Student: The target is the (S)-ureidoglycine aminohydrolase cupin domain-containing protein from Marinimicrobia bacterium.

Target sequence: MELTTLNMYSWPIWSCEVSEFPWTYSDKETCFILEGKVIVTTDHEEVTIGPGDFIVFPKGLSCRWRVLKPIRKHYSFE

Starting nanobody sequence: DVQLVESGGGLVQPGGSLRLSCAYSGSSFRLLYVDWYRQAPGKERELVAGIVRLGPNGADSTNYADSVKGRFTISRDSAKNTVYLQMNSLKPEDTAVYYCNALVFRGGQLYLYWGQGTQVTVSS

Predicted starting complex, target first:
Amino acid sequence: MELTTLNMYSWPIWSCEVSEFPWTYSDKETCFILEGKVIVTTDHEEVTIGPGDFIVFPKGLSCRWRVLKPIRKHYSFE
Amino acid sequence: DVQLVESGGGLVQPGGSLRLSCAYSGSSFRLLYVDWYRQAPGKERELVAGIVRLGPNGADSTNYADSVKGRFTISRDSAKNTVYLQMNSLKPEDTAVYYCNALVFRGGQLYLYWGQGTQVTVSS
């Protein structure tokens, strides 16, 4: 069994202003939310995301982002 | 500490089935996702299937490599702390060591765990 510690604070930062857009994930994305508020809607659920949250978007997910407050997040793609 | 243990590998004839298990244990952690990878001798490790739950009340979201779609199914039984990989219609090219791989948040840190692996051999 192998273990690697990841430093998510070293991951690049992405920012987005208040907006609404569709998105499809071509690769899995792991995010750590620093600021903002966004509602992510998929065919099956709606998730509200804010500061301190981790979220993992699986490869192939289609969704709609509704950014309610400007967001900043650390992110990593696989 | 978090532990990942794979089991369920073995020798099977072409067209057969196996179910792999990835049992996870530990306390005070969040499991963010689980993937199954495989590695054949002399090949690079490749993603086979993944499972993640987007929200706390959400359904599991799954994804598969093209080479296994329609034959393999990933699932989770949270009551047993286990992720399964059901492998049907097995082919010789599925022969590999299969690893479960998990991203875990614990104590303010992210940890990427790899299991020890379980051998799957498809041969007549």

Tutor: Every structure and every change in binding discussed here is a prediction, not a measurement.

Student: What happens with the binder mutation Y111->D? Y111, in CDR3, lies against target L3 and T5.

Tutor: Predicted binding is about the same, so the starting design remains the parent sequence. D111 still touches target L3 and forms a hydrogen bond to T5. That polar contact may make up for the lost ring.

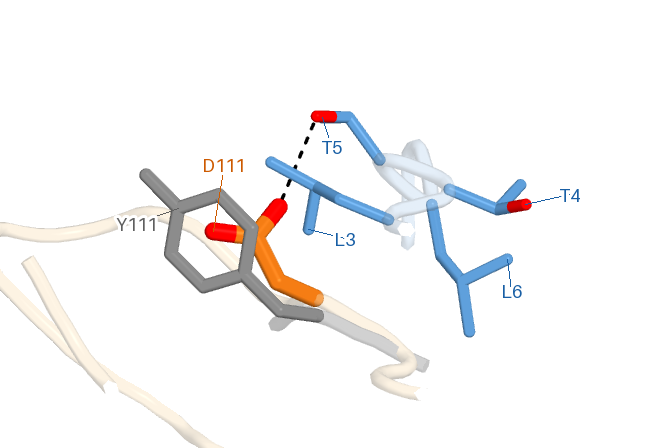
Binder mutation Y111->D, with the old side chain in gray, the new one in orange, and target L3, T4, T5 and L6 in blue. In every panel, a dashed line is a polar contact in that particular model; a bond that most other predictions lack is treated as absent in the text.

Student: How about F105->L with L110->F, also in CDR3? Both old residues touch target F54, and L110 also meets target M8 and W11 and makes a backbone hydrogen bond with L6.

Tutor: The mutant is roughly level by the score, and neither mutation is kept. Those contacts persist, and F110 adds packing against target L6 and T30. Binder L32 shifts from target F54 to V56, while binder R30 bonds to the F54 backbone. The two mutations could each be neutral, or they could cancel.

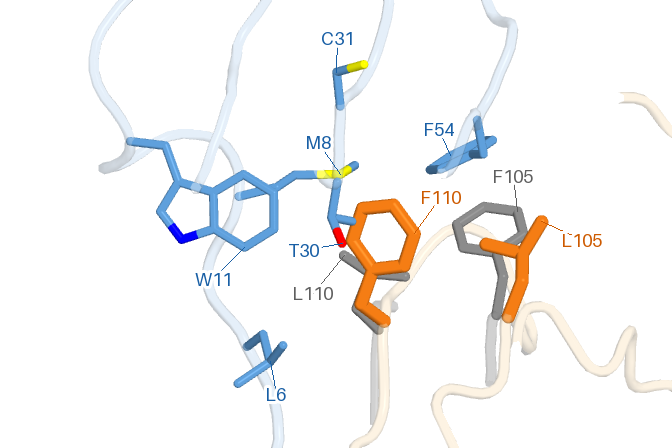
Binder mutations F105->L and L110->F, with target L6, M8, W11, T30 and F54.

Student: In CDR2, V52 rests on target V56 and P58. What does V52->G do?

Tutor: It weakens predicted binding, so valine stays. Glycine makes no lasting contact with the target, and binder Y33 loses its hydrogen bond to target E78. Removing the side chain probably leaves the nonpolar patch at V56 and P58 poorly covered.

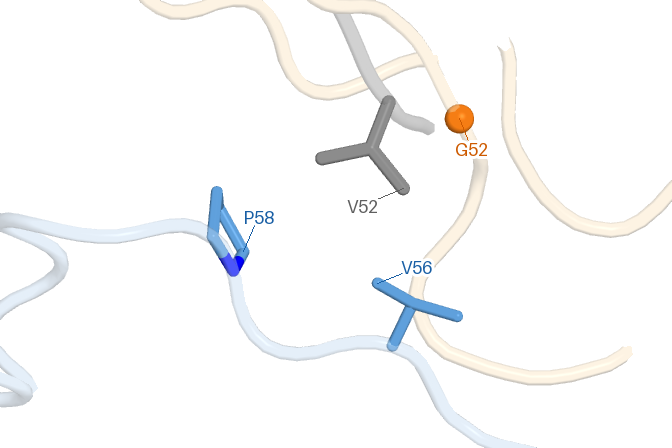
Binder mutation V52->G, with target V56 and P58.

Student: And L112->K? This CDR3 leucine pairs with target T4 through a backbone hydrogen bond.

Tutor: That mutant is superior by the score and becomes the parent sequence. K112 keeps the backbone bond and adds a salt bridge to target E78. The likely benefit is that a position previously contributing through its backbone now also offers a positive charge to a nearby acid.

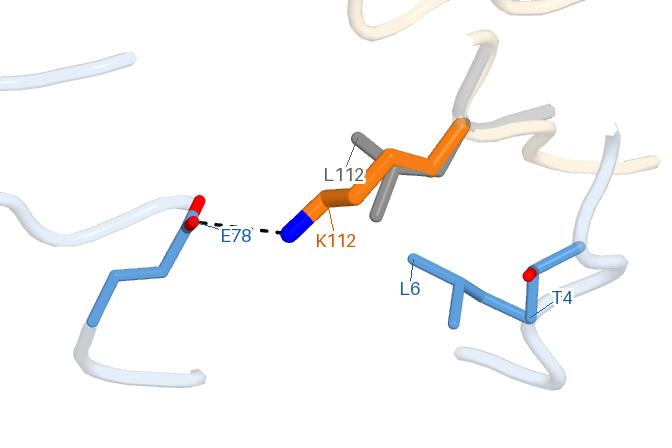
Binder mutation L112->K, with target T4, L6 and E78.

Student: L54 in CDR2 sits among target E45, I55, F57 and L61. What comes of L54->R?

Tutor: Predicted binding is far weaker, and the mutation is dropped. Arginine forms a salt bridge with target E45 and still touches L61, but the packing against I55 and F57 is gone. This mostly hydrophobic site seems to need a nonpolar side chain more than a charge pair at its edge.

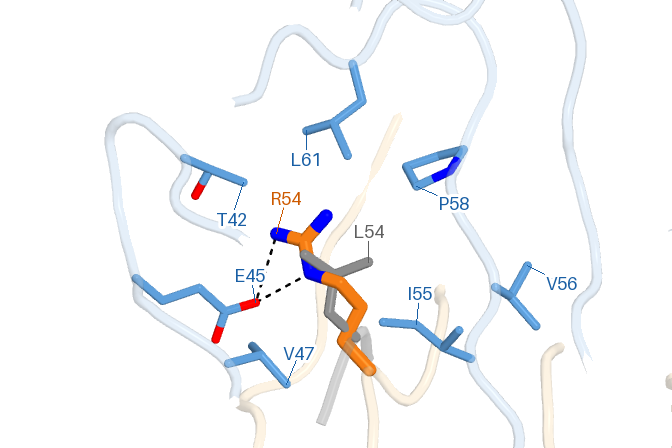
Binder mutation L54->R, with target residues including E45, V47, I55 and L61.

Student: Suppose Y33->D comes together with V52->Y. Y33, in CDR1, lies against target K28 and V56 and hydrogen-bonds to E78, while V52 covers target V56 and P58.

Tutor: The pair is far inferior by the score, so the parent sequence stands. D33 makes a salt bridge to target K28 and Y52 touches target P58, but neither reaches V56, and the hydrogen bond to E78 disappears. Lost nonpolar packing is a plausible cause, though this mutant cannot divide the blame.

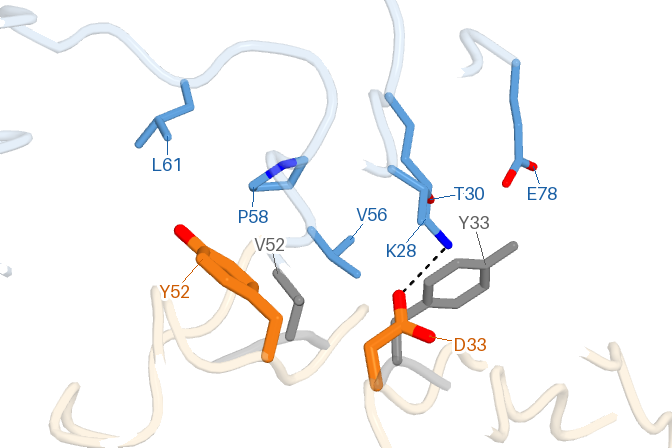
Binder mutations Y33->D and V52->Y, with target K28, V56, P58 and E78.

Student: D35, in CDR1, has a salt bridge to target K28. How does D35->S fare?

Tutor: Predicted binding becomes much weaker, and aspartate is retained. Serine has no stable target contact. Binder Y33 also loses its bond to target E78, and binder L54 its contact with target L61. A short, neutral side chain cannot replace the charge pair, which may also help hold neighboring contacts in place.

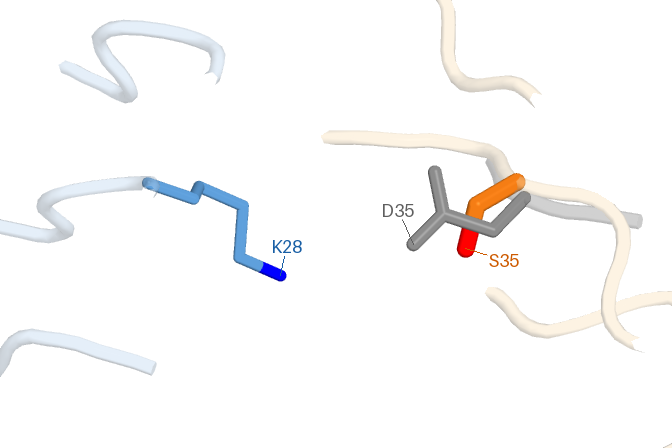
Binder mutation D35->S, with target K28.

Student: What about L32->G in the same loop, where leucine leans on target F54?

Tutor: By the score it is far inferior, so L32 stays. Glycine loses steady contact with the target. A few contacts appear along CDR3, but binder Y33 gives up its bond to target E78 and binder L110 leaves target M8. The cost probably comes from missing hydrophobic bulk, perhaps along with a floppier loop.

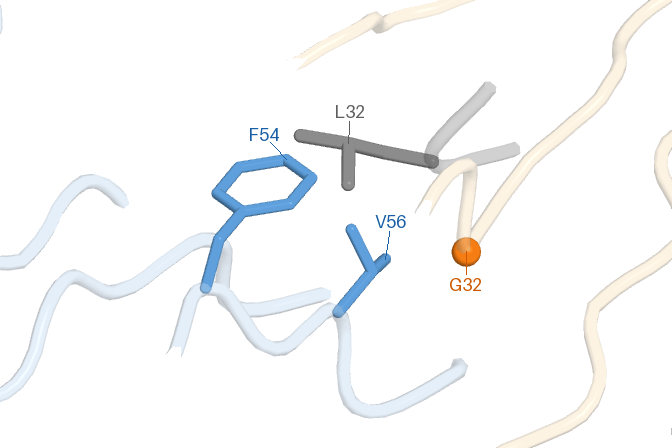
Binder mutation L32->G, with target F54 and V56.

Student: What if V52->H is combined with L110->F? V52 touches target V56 and P58, and L110 meets target M8, W11 and F54 while bonding to the L6 backbone.

Tutor: Predicted binding is far weaker, and both are discarded. The mutant cannot be placed reliably on the target, so its contacts cannot explain the result. L110->F appeared earlier in a pair with no net cost, which casts suspicion on histidine without isolating it.

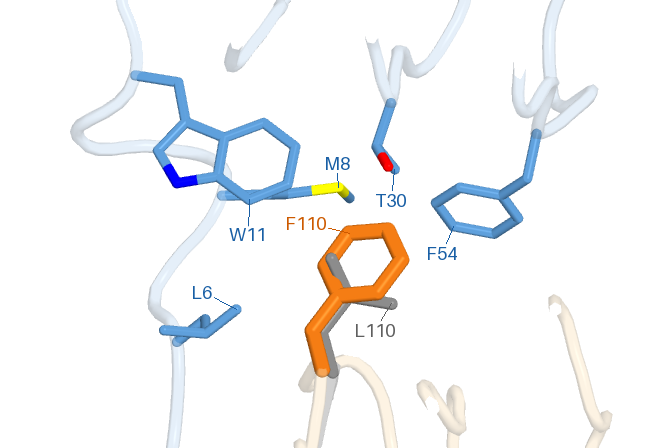
Binder mutation L110->F, with target L6, M8, W11, T30 and F54.

Student: And V52->Y with K112->L? That changes the valine on target V56 and P58 and the lysine paired with target E78.

Tutor: This mutant is inferior by the score and is set aside. Y52 touches target P58 but not V56, and L112 keeps the backbone bond to target T4 without the salt bridge. Undoing the earlier lysine gain could be enough to explain the loss, so tyrosine's own effect is uncertain.

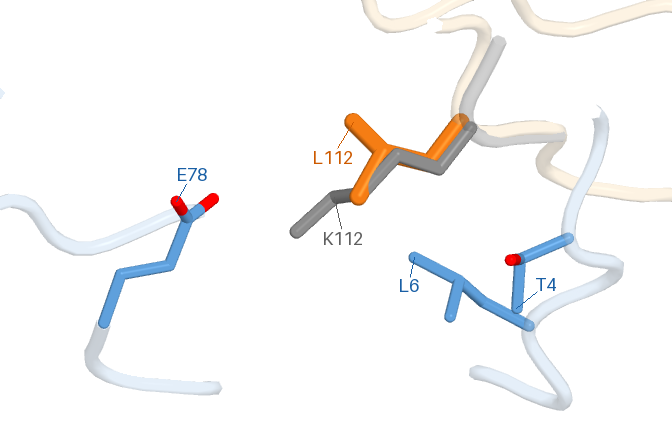
Binder mutation K112->L, with target T4, L6 and E78.

Student: How do G58->S and F105->L do together? G58, in CDR2, only grazes target E45, and F105 contacts target M8 and F54 in this parent sequence.

Tutor: They give stronger predicted binding, and both enter the parent sequence. S58 hydrogen-bonds to target E45. L105 stays on target F54 but leaves M8, and binder L32 moves from target F54 to V56. The new hydroxyl, the repacking around a smaller side chain, or both could be responsible.

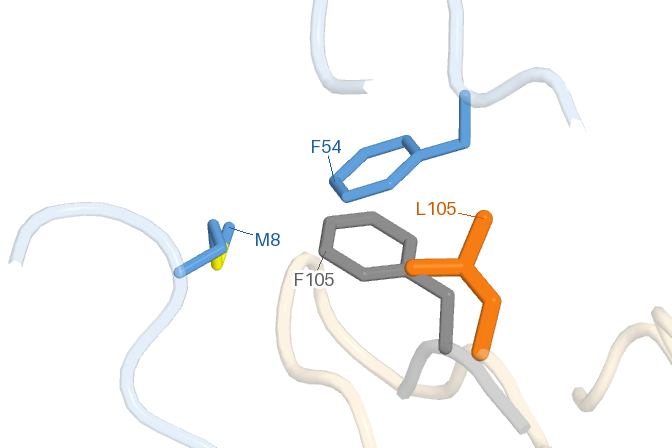
Binder mutation F105->L, with target M8 and F54.

Student: What does V52->L do to the valine's fit on target V56 and P58?

Tutor: The result is superior by the score, so L52 is carried forward. Leucine touches the same two residues, and binder L54 gains contact with target I55. A somewhat longer aliphatic side chain probably fills this nonpolar patch more fully, whereas glycine left it bare and tyrosine missed V56.

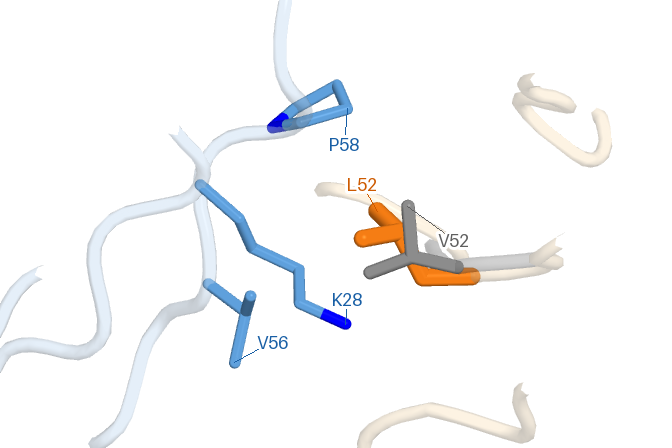
Binder mutation V52->L, with target K28, V56 and P58.

Student: R106, in CDR3, has no persistent contact with the target. What happens with R106->E?

Tutor: Predicted binding is weaker, and arginine remains. Glutamate makes no persistent contact either, so the contacts do not explain the loss. Reversing the charge might affect longer-range electrostatics or the loop's shape.

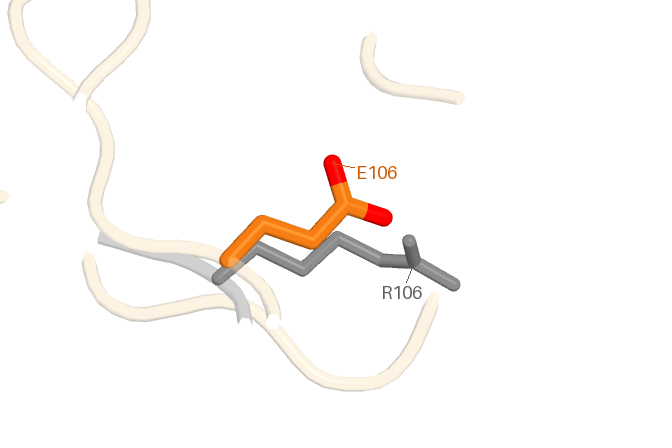
Binder mutation R106->E, with no target residue near enough to be drawn.

Student: And Y33->F? Y33 now lies against target K28, V56 and E78, with a hydrogen bond to E78.

Tutor: There is little difference by the score, and the parent sequence keeps tyrosine. F33 packs against all three residues without the hydrogen bond, while binder D35 ends up near the like-charged target E78. This suggests that the ring matters more than its hydroxyl.

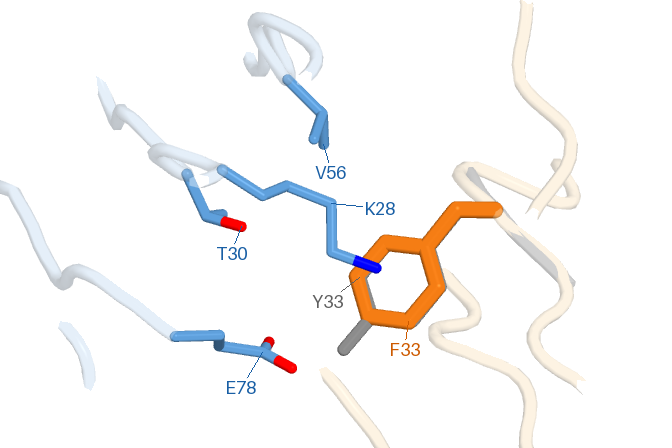
Binder mutation Y33->F, with target K28, T30, V56 and E78.

Student: What if Y33->F, at that same site on target K28, V56 and E78, is joined by P56->A? Binder P56, in CDR2, has no regular target partner.

Tutor: Predicted binding is again about unchanged, and neither is adopted. F33 keeps the ring contacts, binder D35 again lies near target E78, and A56 finds no partner. The preserved packing probably explains the tolerance.

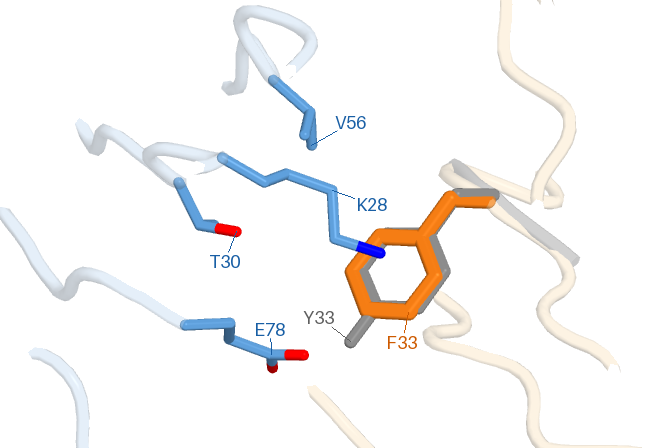
Binder mutation Y33->F in the double mutant, with target K28, T30, V56 and E78.

Student: How does P56->A do alone, replacing just that noncontacting proline?

Tutor: It comes out about even by the score, so proline stays. Alanine also has no steady contact. With each single mutation now neutral, the double mutant is unlikely to be hiding large opposing effects.

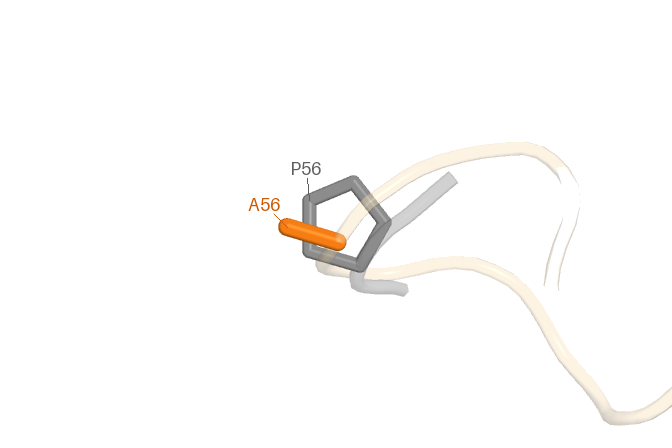
Binder mutation P56->A, with no target residue close enough to appear.

Student: L105 rests on target F54. What does restoring phenylalanine with L105->F do?

Tutor: Predicted binding is far weaker, so leucine is kept. F105 touches target M8 as well as F54, and binder L110 also regains M8. However, binder L32 returns from target V56 to F54, and binder R30 loses its hydrogen bond to the F54 backbone.

This isolates a benefit of leucine in the present parent sequence, probably because it lets CDR1 settle more favorably. The same CDR1 arrangement brought no gain when F105->L came with L110->F, so that second mutation or the different parent sequence may have masked it.

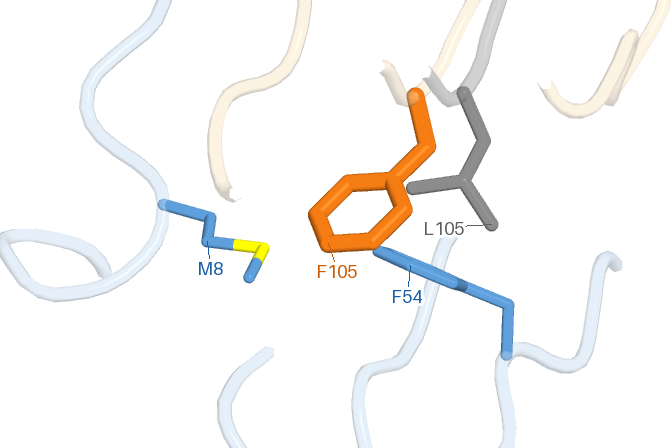
Binder mutation L105->F, with target M8 and F54.

Student: Which design is best overall?

Tutor: The one carrying V52->L, G58->S, F105->L and L112->K. Its predicted binding is far stronger than the starting design's, and its interface is modelled with confidence.

Its sequence is: DVQLVESGGGLVQPGGSLRLSCAYSGSSFRLLYVDWYRQAPGKERELVAGILRLGPNSADSTNYADSVKGRFTISRDSAKNTVYLQMNSLKPEDTAVYYCNALVLRGGQLYKYWGQGTQVTVSS

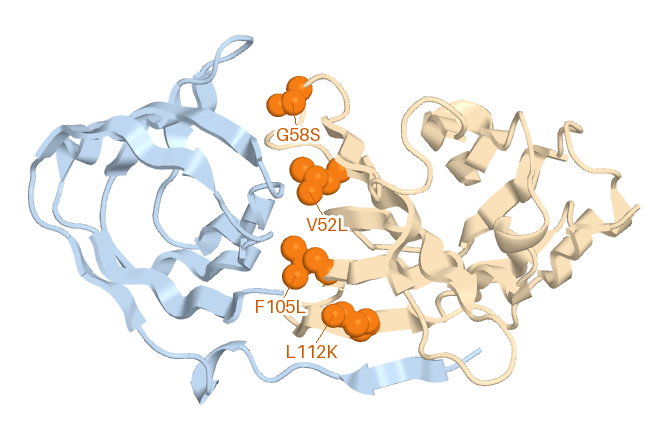
The whole final complex, with the target in pale blue, the binder in pale orange, and side chains that differ from the start as orange spheres.

Student: What does this target want from a binder?

Tutor: The predictions favor nonpolar cover over the target stretch from F54 to L61. Binder leucines at 32, 52, 54 and 105 supply it, along with an aromatic ring at 33, either tyrosine or phenylalanine. Alongside, binder L110, K112 and W114 make backbone hydrogen bonds to target L6, T4 and E2, with L110 also resting on target W11 and F54.

They also favor complementary charges, with aspartate at binder 35 for target K28 and lysine at binder 112 for target E78. Serine at binder 58 offers a hydrogen bond to target E45, though its separate value is untested. Binder 56 tolerates alanine, and binder 111 tolerates aspartate in the starting design.

In the binder, the predictions argue against glycine at 32 or 52, arginine at 54, serine at 35, glutamate at 106 and a return to phenylalanine at 105. A new salt bridge looks most useful where it adds to the existing contacts without sacrificing hydrophobic packing.